Engineer: The starting design is an antibody Fv against a bacterial DUF2513 domain-containing protein.

The target is: MKLNPDCIRDILITVESMEYNTAYTLTKLCTQLPSYSEEELNYHCLQLIDAGLLNAKAINVMGQISPQLWRIFDLTYPGHQFLADVRSDTTWNKTKKIAKNVGSESLHALKDIAVGVVTAAIQNQFGSH

The Fv is: VH: QVQLQESGAELVRPGASVKLSCKASGYTFTSYAMNWVKQRPGQGLEWIGNIFPRSGSTNYNQKFKDKATLTVDKSSNTAYIQLSSPTSEDSAVYYCTRWSSGGPYWGQGTTLTVSA VL: DIQLTQSPALMSASPGEKVTMTCSASSSVDFIYWYQQKPRSSPKPWIYLTSDLVSGVPARFSGSGSGTSYSLTISSMEAEDAATYYCQQLFRDPSTFGGGTKLELK

How does it sit?

Analyst: All structures and effects here are computed predictions, with no experimental confirmation. Numbering runs sequentially along each chain, and binder residues are marked VH or VL.

The Fv gathers around the target's N60 to I65 loop. Target M62 rests against VH W47, VL D93 and VL S95, while backbone hydrogen bonds join VL L90 to M62 and VH A33 to G63. VH also reaches the acidic helix residues E38 and E39. VL covers strand residues I59 and W70, and VL D52 forms a salt bridge with target R71.

Engineer: Take that as the reference. Is VL R92->N with VL D93->G harmful or helpful to the complex?

Analyst: Harmful, by prediction, so the reference stays. VL D93 lies against target M62, which VL R92 only grazes. The mutant cannot be placed reliably, so its contacts are unknown. Glycine may remove support for M62, but the changes cannot be judged separately.

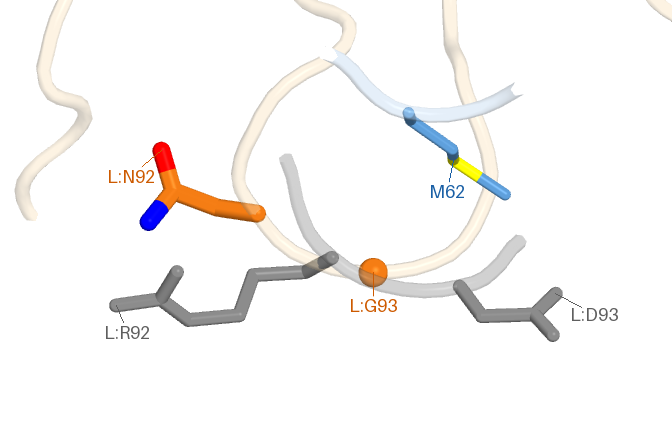
VL R92->N and D93->G beside target M62, with old side chains gray, new ones orange and target residues blue. In every panel, a dashed line is a polar contact in that particular model; the text follows the consensus of the predictions, so the two can differ.

Engineer: If VH F52->H were built, would it beat the reference?

Analyst: Most likely yes, the predictions say, and it becomes the reference. Phenylalanine contacts target G63 and I65; the smaller, more polar histidine keeps only I65. Elsewhere, VH R98 gains a salt bridge to target E38 and VH S101 meets I59, while backbone bonds from VH A33 to G63 and VH G102 to E38 disappear. The benefit may come from this wider resettling.

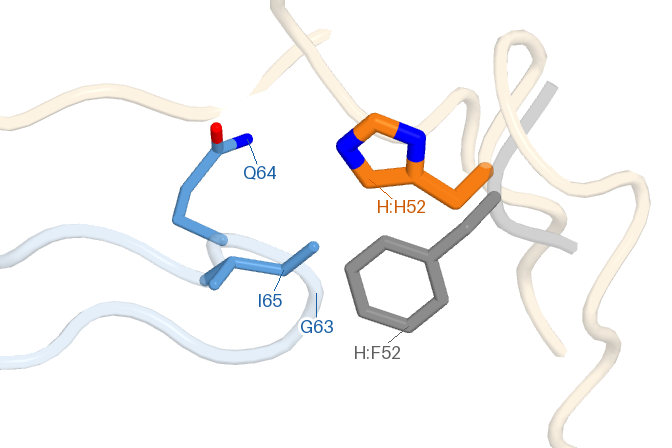
VH F52->H with target G63, Q64 and I65.

Engineer: Evaluate VL F31->Y, F91->Q and R92->S together: better binder, worse or equivalent?

Analyst: A better predicted binder, and all three carry forward. VL Y31 keeps target I59, gives up W70 and hydrogen-bonds to the N60 backbone, something phenylalanine's ring cannot do. VL Q91 only brushes N60 and M62, where VL F91 lay against I59, N60 and V61. VL 92 remains peripheral. The new hydroxyl plausibly offsets the lost packing, though no mutant isolates it.

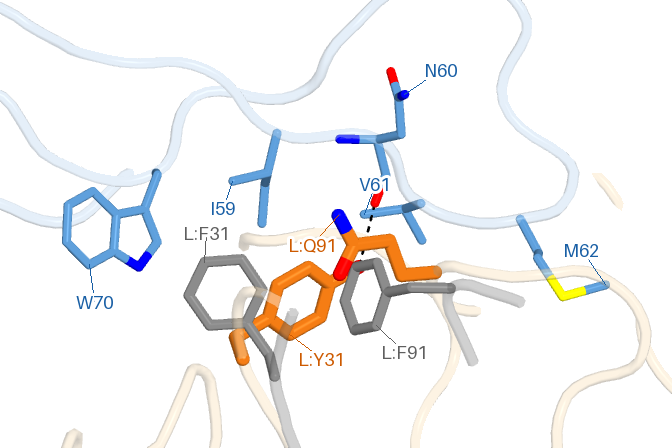
VL F31->Y and F91->Q with target I59, N60, V61, M62 and W70.

Engineer: Do VH A33->G, VH S100->L and VL Q91->F together harm or help?

Analyst: They are predicted to harm it greatly, and none is kept. In the reference, VH A33 sits on target G63, VH S100 hydrogen-bonds to E38, and VL Q91 skims the loop. Leucine cannot make that side-chain bond and glycine lacks alanine's methyl, but without a dependable arrangement for the mutant these are only possible causes.

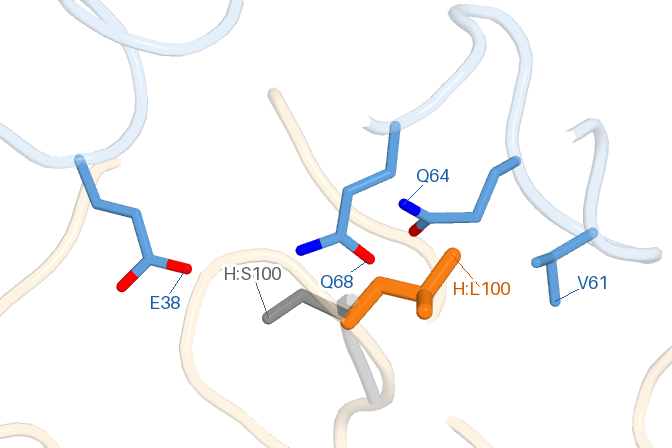
VH S100->L with target E38, V61, Q64 and Q68.

Engineer: Would VL L90->F outdo the reference?

Analyst: Probably not; it is predicted to fall short and is set aside. Either residue contacts target V61 and bonds to the M62 backbone. Across the interface, VH T28 and VH Y32 lose contacts with E39 and VH W99 loses its backbone bond to Q64, despite gains including a salt bridge from VH R54 to E39. In this setting, the ring seems to shift how VH sits.

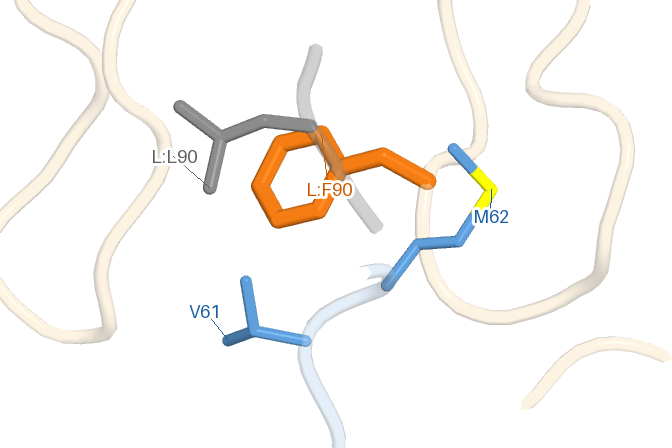
VL L90->F with target V61 and M62.

Engineer: How do VH Y32->R, VL S92->P and VL S95->A rate: better, worse or equivalent?

Analyst: Far worse in predicted binding, so the reference holds. VH Y32 hydrogen-bonds to target E38 and leans on E39; VL S95 contacts M62, which VL S92 scarcely reaches. Arginine might seem suited to the glutamates, yet no trustworthy complex emerges. Proline's backbone restriction or the lost serine hydroxyl could equally be responsible.

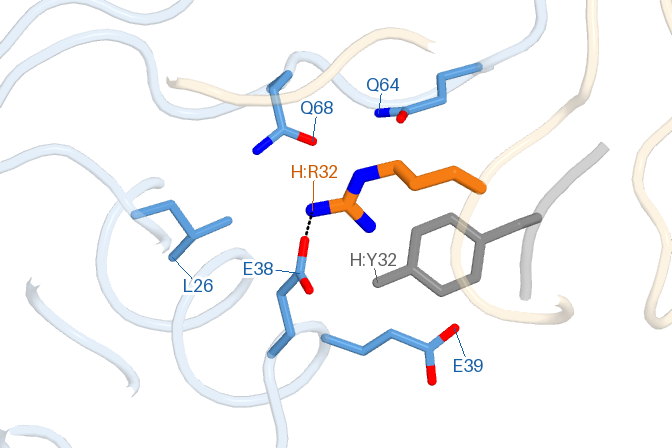
VH Y32->R with target L26, E38, E39, Q64 and Q68.

Engineer: Is VH Y32->V with VH G103->P harmful or helpful?

Analyst: Helpful, as modelled, and this is the new reference. Valine trades tyrosine's glutamate contacts for packing against target G63 and Q64. VH A33 regains its backbone bond with G63, and VH S31 hydrogen-bonds to E39, although VH G102 loses a bond to T27. VH P103, like the glycine, hardly meets T27. A closer loop fit or a stiffer CDR-H3 could explain the gain.

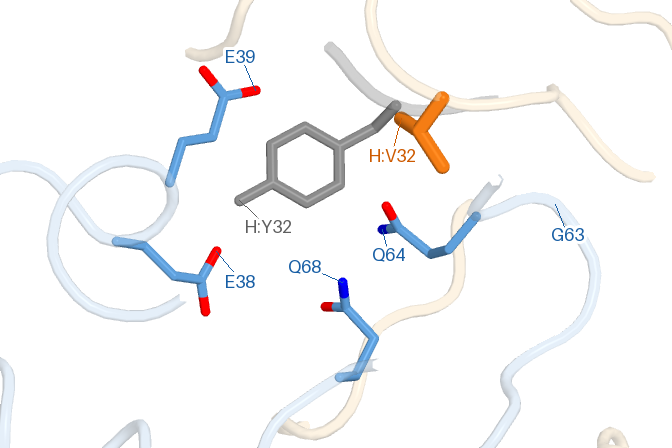
VH Y32->V with target E38, E39, G63, Q64 and Q68.

Engineer: Assuming VL Y48->W were built, would it bind better?

Analyst: Probably not; it is expected to fall far short, so tyrosine stays. This framework residue lightly touches target T25 and T27, and with tryptophan the Fv has no reliable placement. Perhaps the larger ring does not fit: light contact need not mean spare room.

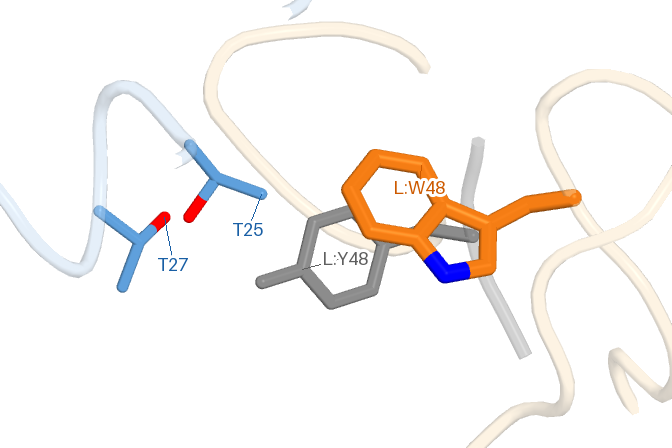
VL Y48->W with target T25 and T27.

Engineer: Evaluate VH S100->L with VL L90->I.

Analyst: A worse predicted binder, so neither is kept. VH S100 sits at the edge of contact with target E38, V61, Q64 and Q68, whereas leucine presses against both glutamines. VL I90 keeps the backbone bond to M62 but loses V61. VH A33 also swaps its bond with G63 for one to Q64, suggesting that the loop is displaced. Either change could be at fault.

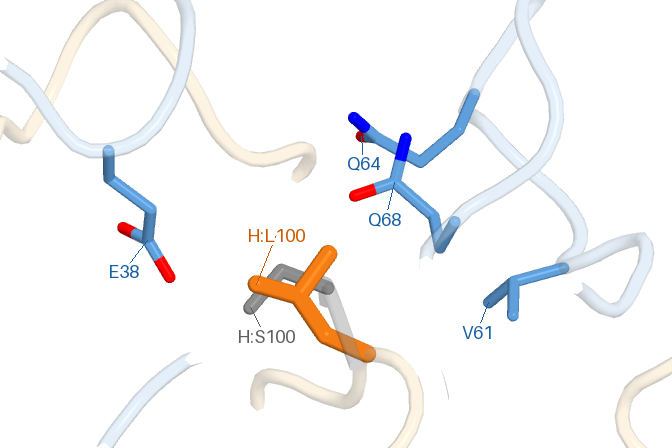
VH S100->L with target E38, V61, Q64 and Q68.

Engineer: Does VH S31->D with VH S100->K hurt or help?

Analyst: It hurts in the prediction, and the reference stands. Lysine turns serine's faint contact with target E38 into a salt bridge. Aspartate, however, replaces a hydrogen bond to E39 with a nearby like charge, and VH V32 and VH H52 lose their packing on Q64 and I65. Repulsion is a plausible cost, though lysine may contribute too.

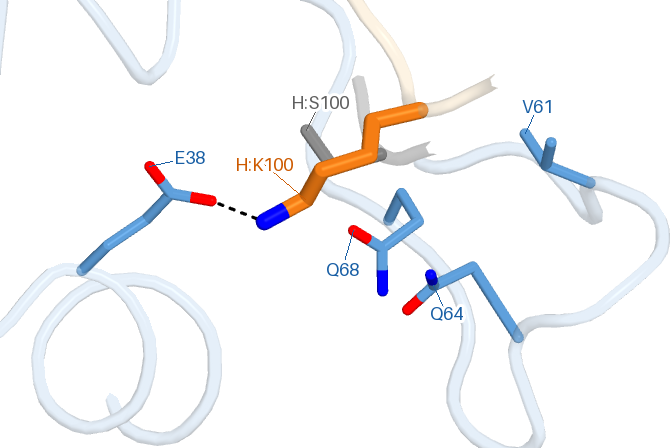
VH S100->K with target E38, V61, Q64 and Q68.

Engineer: Would VH S100->H alone beat the reference?

Analyst: Probably not; its predicted binding is far poorer, and it is dropped. Histidine goes beyond serine's light touches, lying against target E38 and hydrogen-bonding to Q68. Meanwhile, bonds from VH S31 to E39 and VL S51 to R71 vanish. Accommodating the ring apparently costs more than its contacts return.

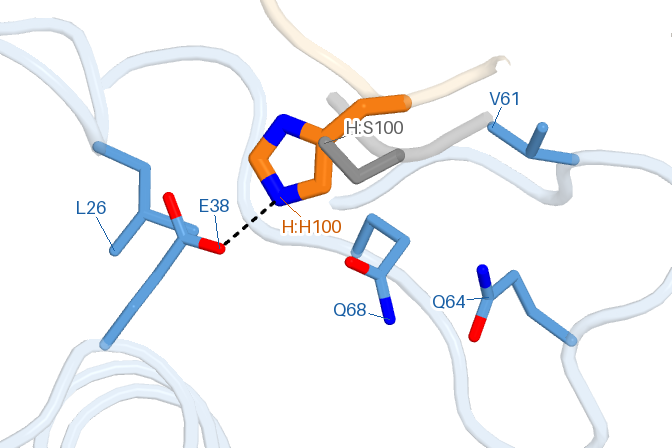
VH S100->H with target L26, E38, V61, Q64 and Q68.

Engineer: And VH S100->G: better, worse or equivalent?

Analyst: Much worse, as computed, so serine remains. Glycine still grazes target V61 and Q64 but no longer E38 or Q68. That hardly explains so large a drop. Serine may offer a compact fit without glycine's backbone flexibility.

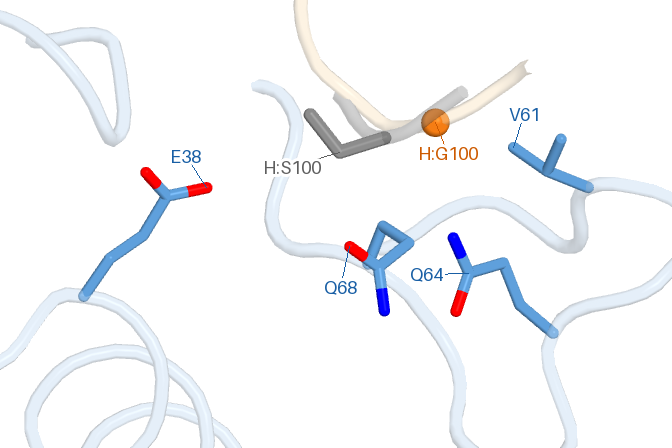
VH S100->G with target E38, V61, Q64 and Q68.

Engineer: Is VH P103->L with VL D93->S harmful or helpful?

Analyst: Very harmful by prediction, and both are discarded. Leucine loses proline's slight contact with target T27, and VL S93 only skims M62, where aspartate packed. VH S101 gains hydrogen bonding to E38, but VH V32 comes off Q64 and VH A33 off G63. Both chains seem to loosen around the loop, with each change's share unresolved.

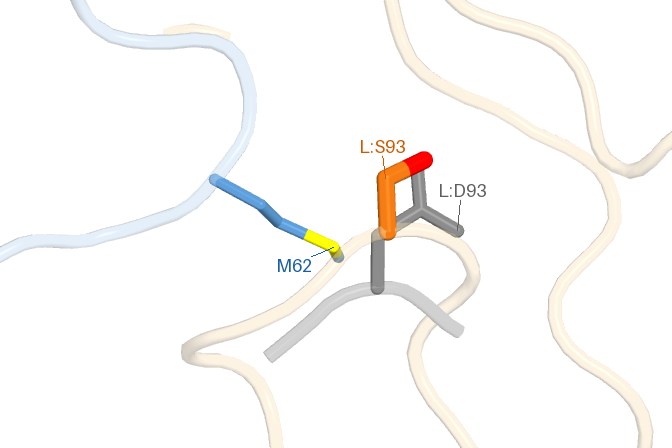
VL D93->S with target M62.

Engineer: If VH S31->H with VL S92->R were built, would it surpass the reference?

Analyst: Most likely yes; predicted binding improves, and both carry forward. Histidine preserves serine's hydrogen bond to target E39 and adds packing against it. VL R92, the starting residue, touches M62 as faintly as serine does. The contacts point toward histidine, though arginine's contribution cannot be excluded.

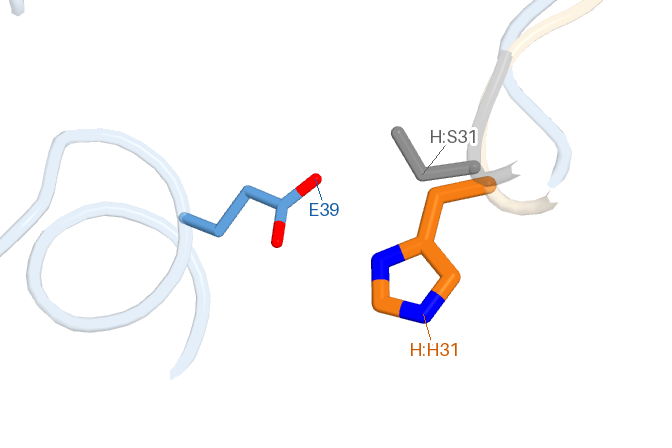
VH S31->H with target E39.

Engineer: Evaluate VL L90->F on this reference.

Analyst: A better predicted binder, and it is kept. The contact with target V61 and backbone bond to M62 persist, while VL Y48 now settles against T25 and VL D52 gains a salt bridge to K28. The same change was unfavorable earlier, so its effect appears to depend on how the other residues seat the Fv.

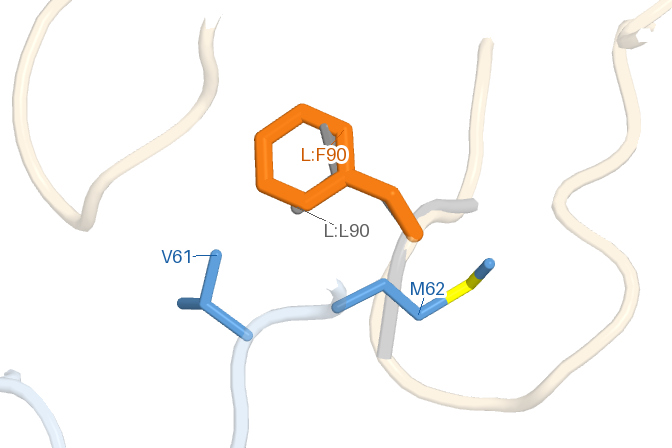
VL L90->F with target V61 and M62.

Engineer: Which design is best overall?

Analyst: That last mutant: VH: QVQLQESGAELVRPGASVKLSCKASGYTFTHVAMNWVKQRPGQGLEWIGNIHPRSGSTNYNQKFKDKATLTVDKSSNTAYIQLSSPTSEDSAVYYCTRWSSGPPYWGQGTTLTVSA VL: DIQLTQSPALMSASPGEKVTMTCSASSSVDYIYWYQQKPRSSPKPWIYLTSDLVSGVPARFSGSGSGTSYSLTISSMEAEDAATYYCQQFQRDPSTFGGGTKLELK

It carries VH S31->H, Y32->V, F52->H and G103->P, plus VL F31->Y, L90->F and F91->Q. Its interface is confidently modelled, and its predicted binding is far better than the start's.

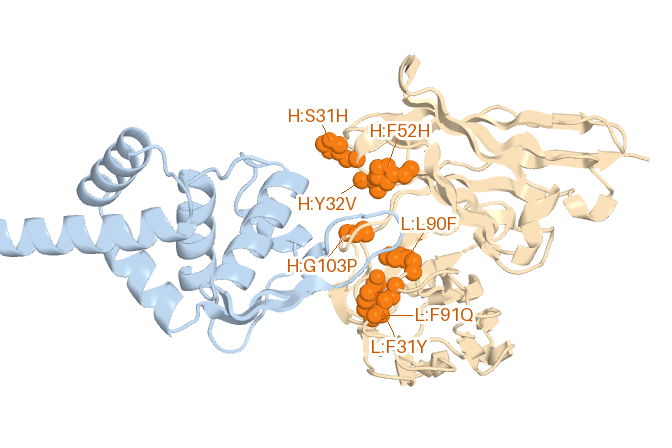
The whole final complex, with the target pale blue, the binder pale orange and side chains that differ from the start as orange spheres.

Engineer: What does this target want from a binder?

Analyst: The predictions favor a close hold on its N60 to I65 loop. Backbone bonds come from VH A33, VH W99, VL F90 and VL Q91, while VH W47, VH W99, VL D93 and VL S95 surround M62. Around that core, they favor histidine at VH 52 against I65 and, depending on context, phenylalanine at VL 90 against V61. Compact valine at VH 32, proline at VH 103 and a hydrogen-bonding tyrosine at VL 31 also feature, though each arrives with other changes.

On the flanks, they favor complementary partners: VH R98 for target E38, a hydrogen-bonding side chain such as histidine at VH 31 for E39, and acidic VL D52 for K28 and R71.

They argue for keeping serine at VH 100, where both bulkier residues and glycine fare worse, and against tryptophan at VL 48. Less certainly, since those changes come in pairs, they disfavor an acid beside target E39 and shortening VL D93. An added contact can be a poor trade when it unsettles the rest of the interface.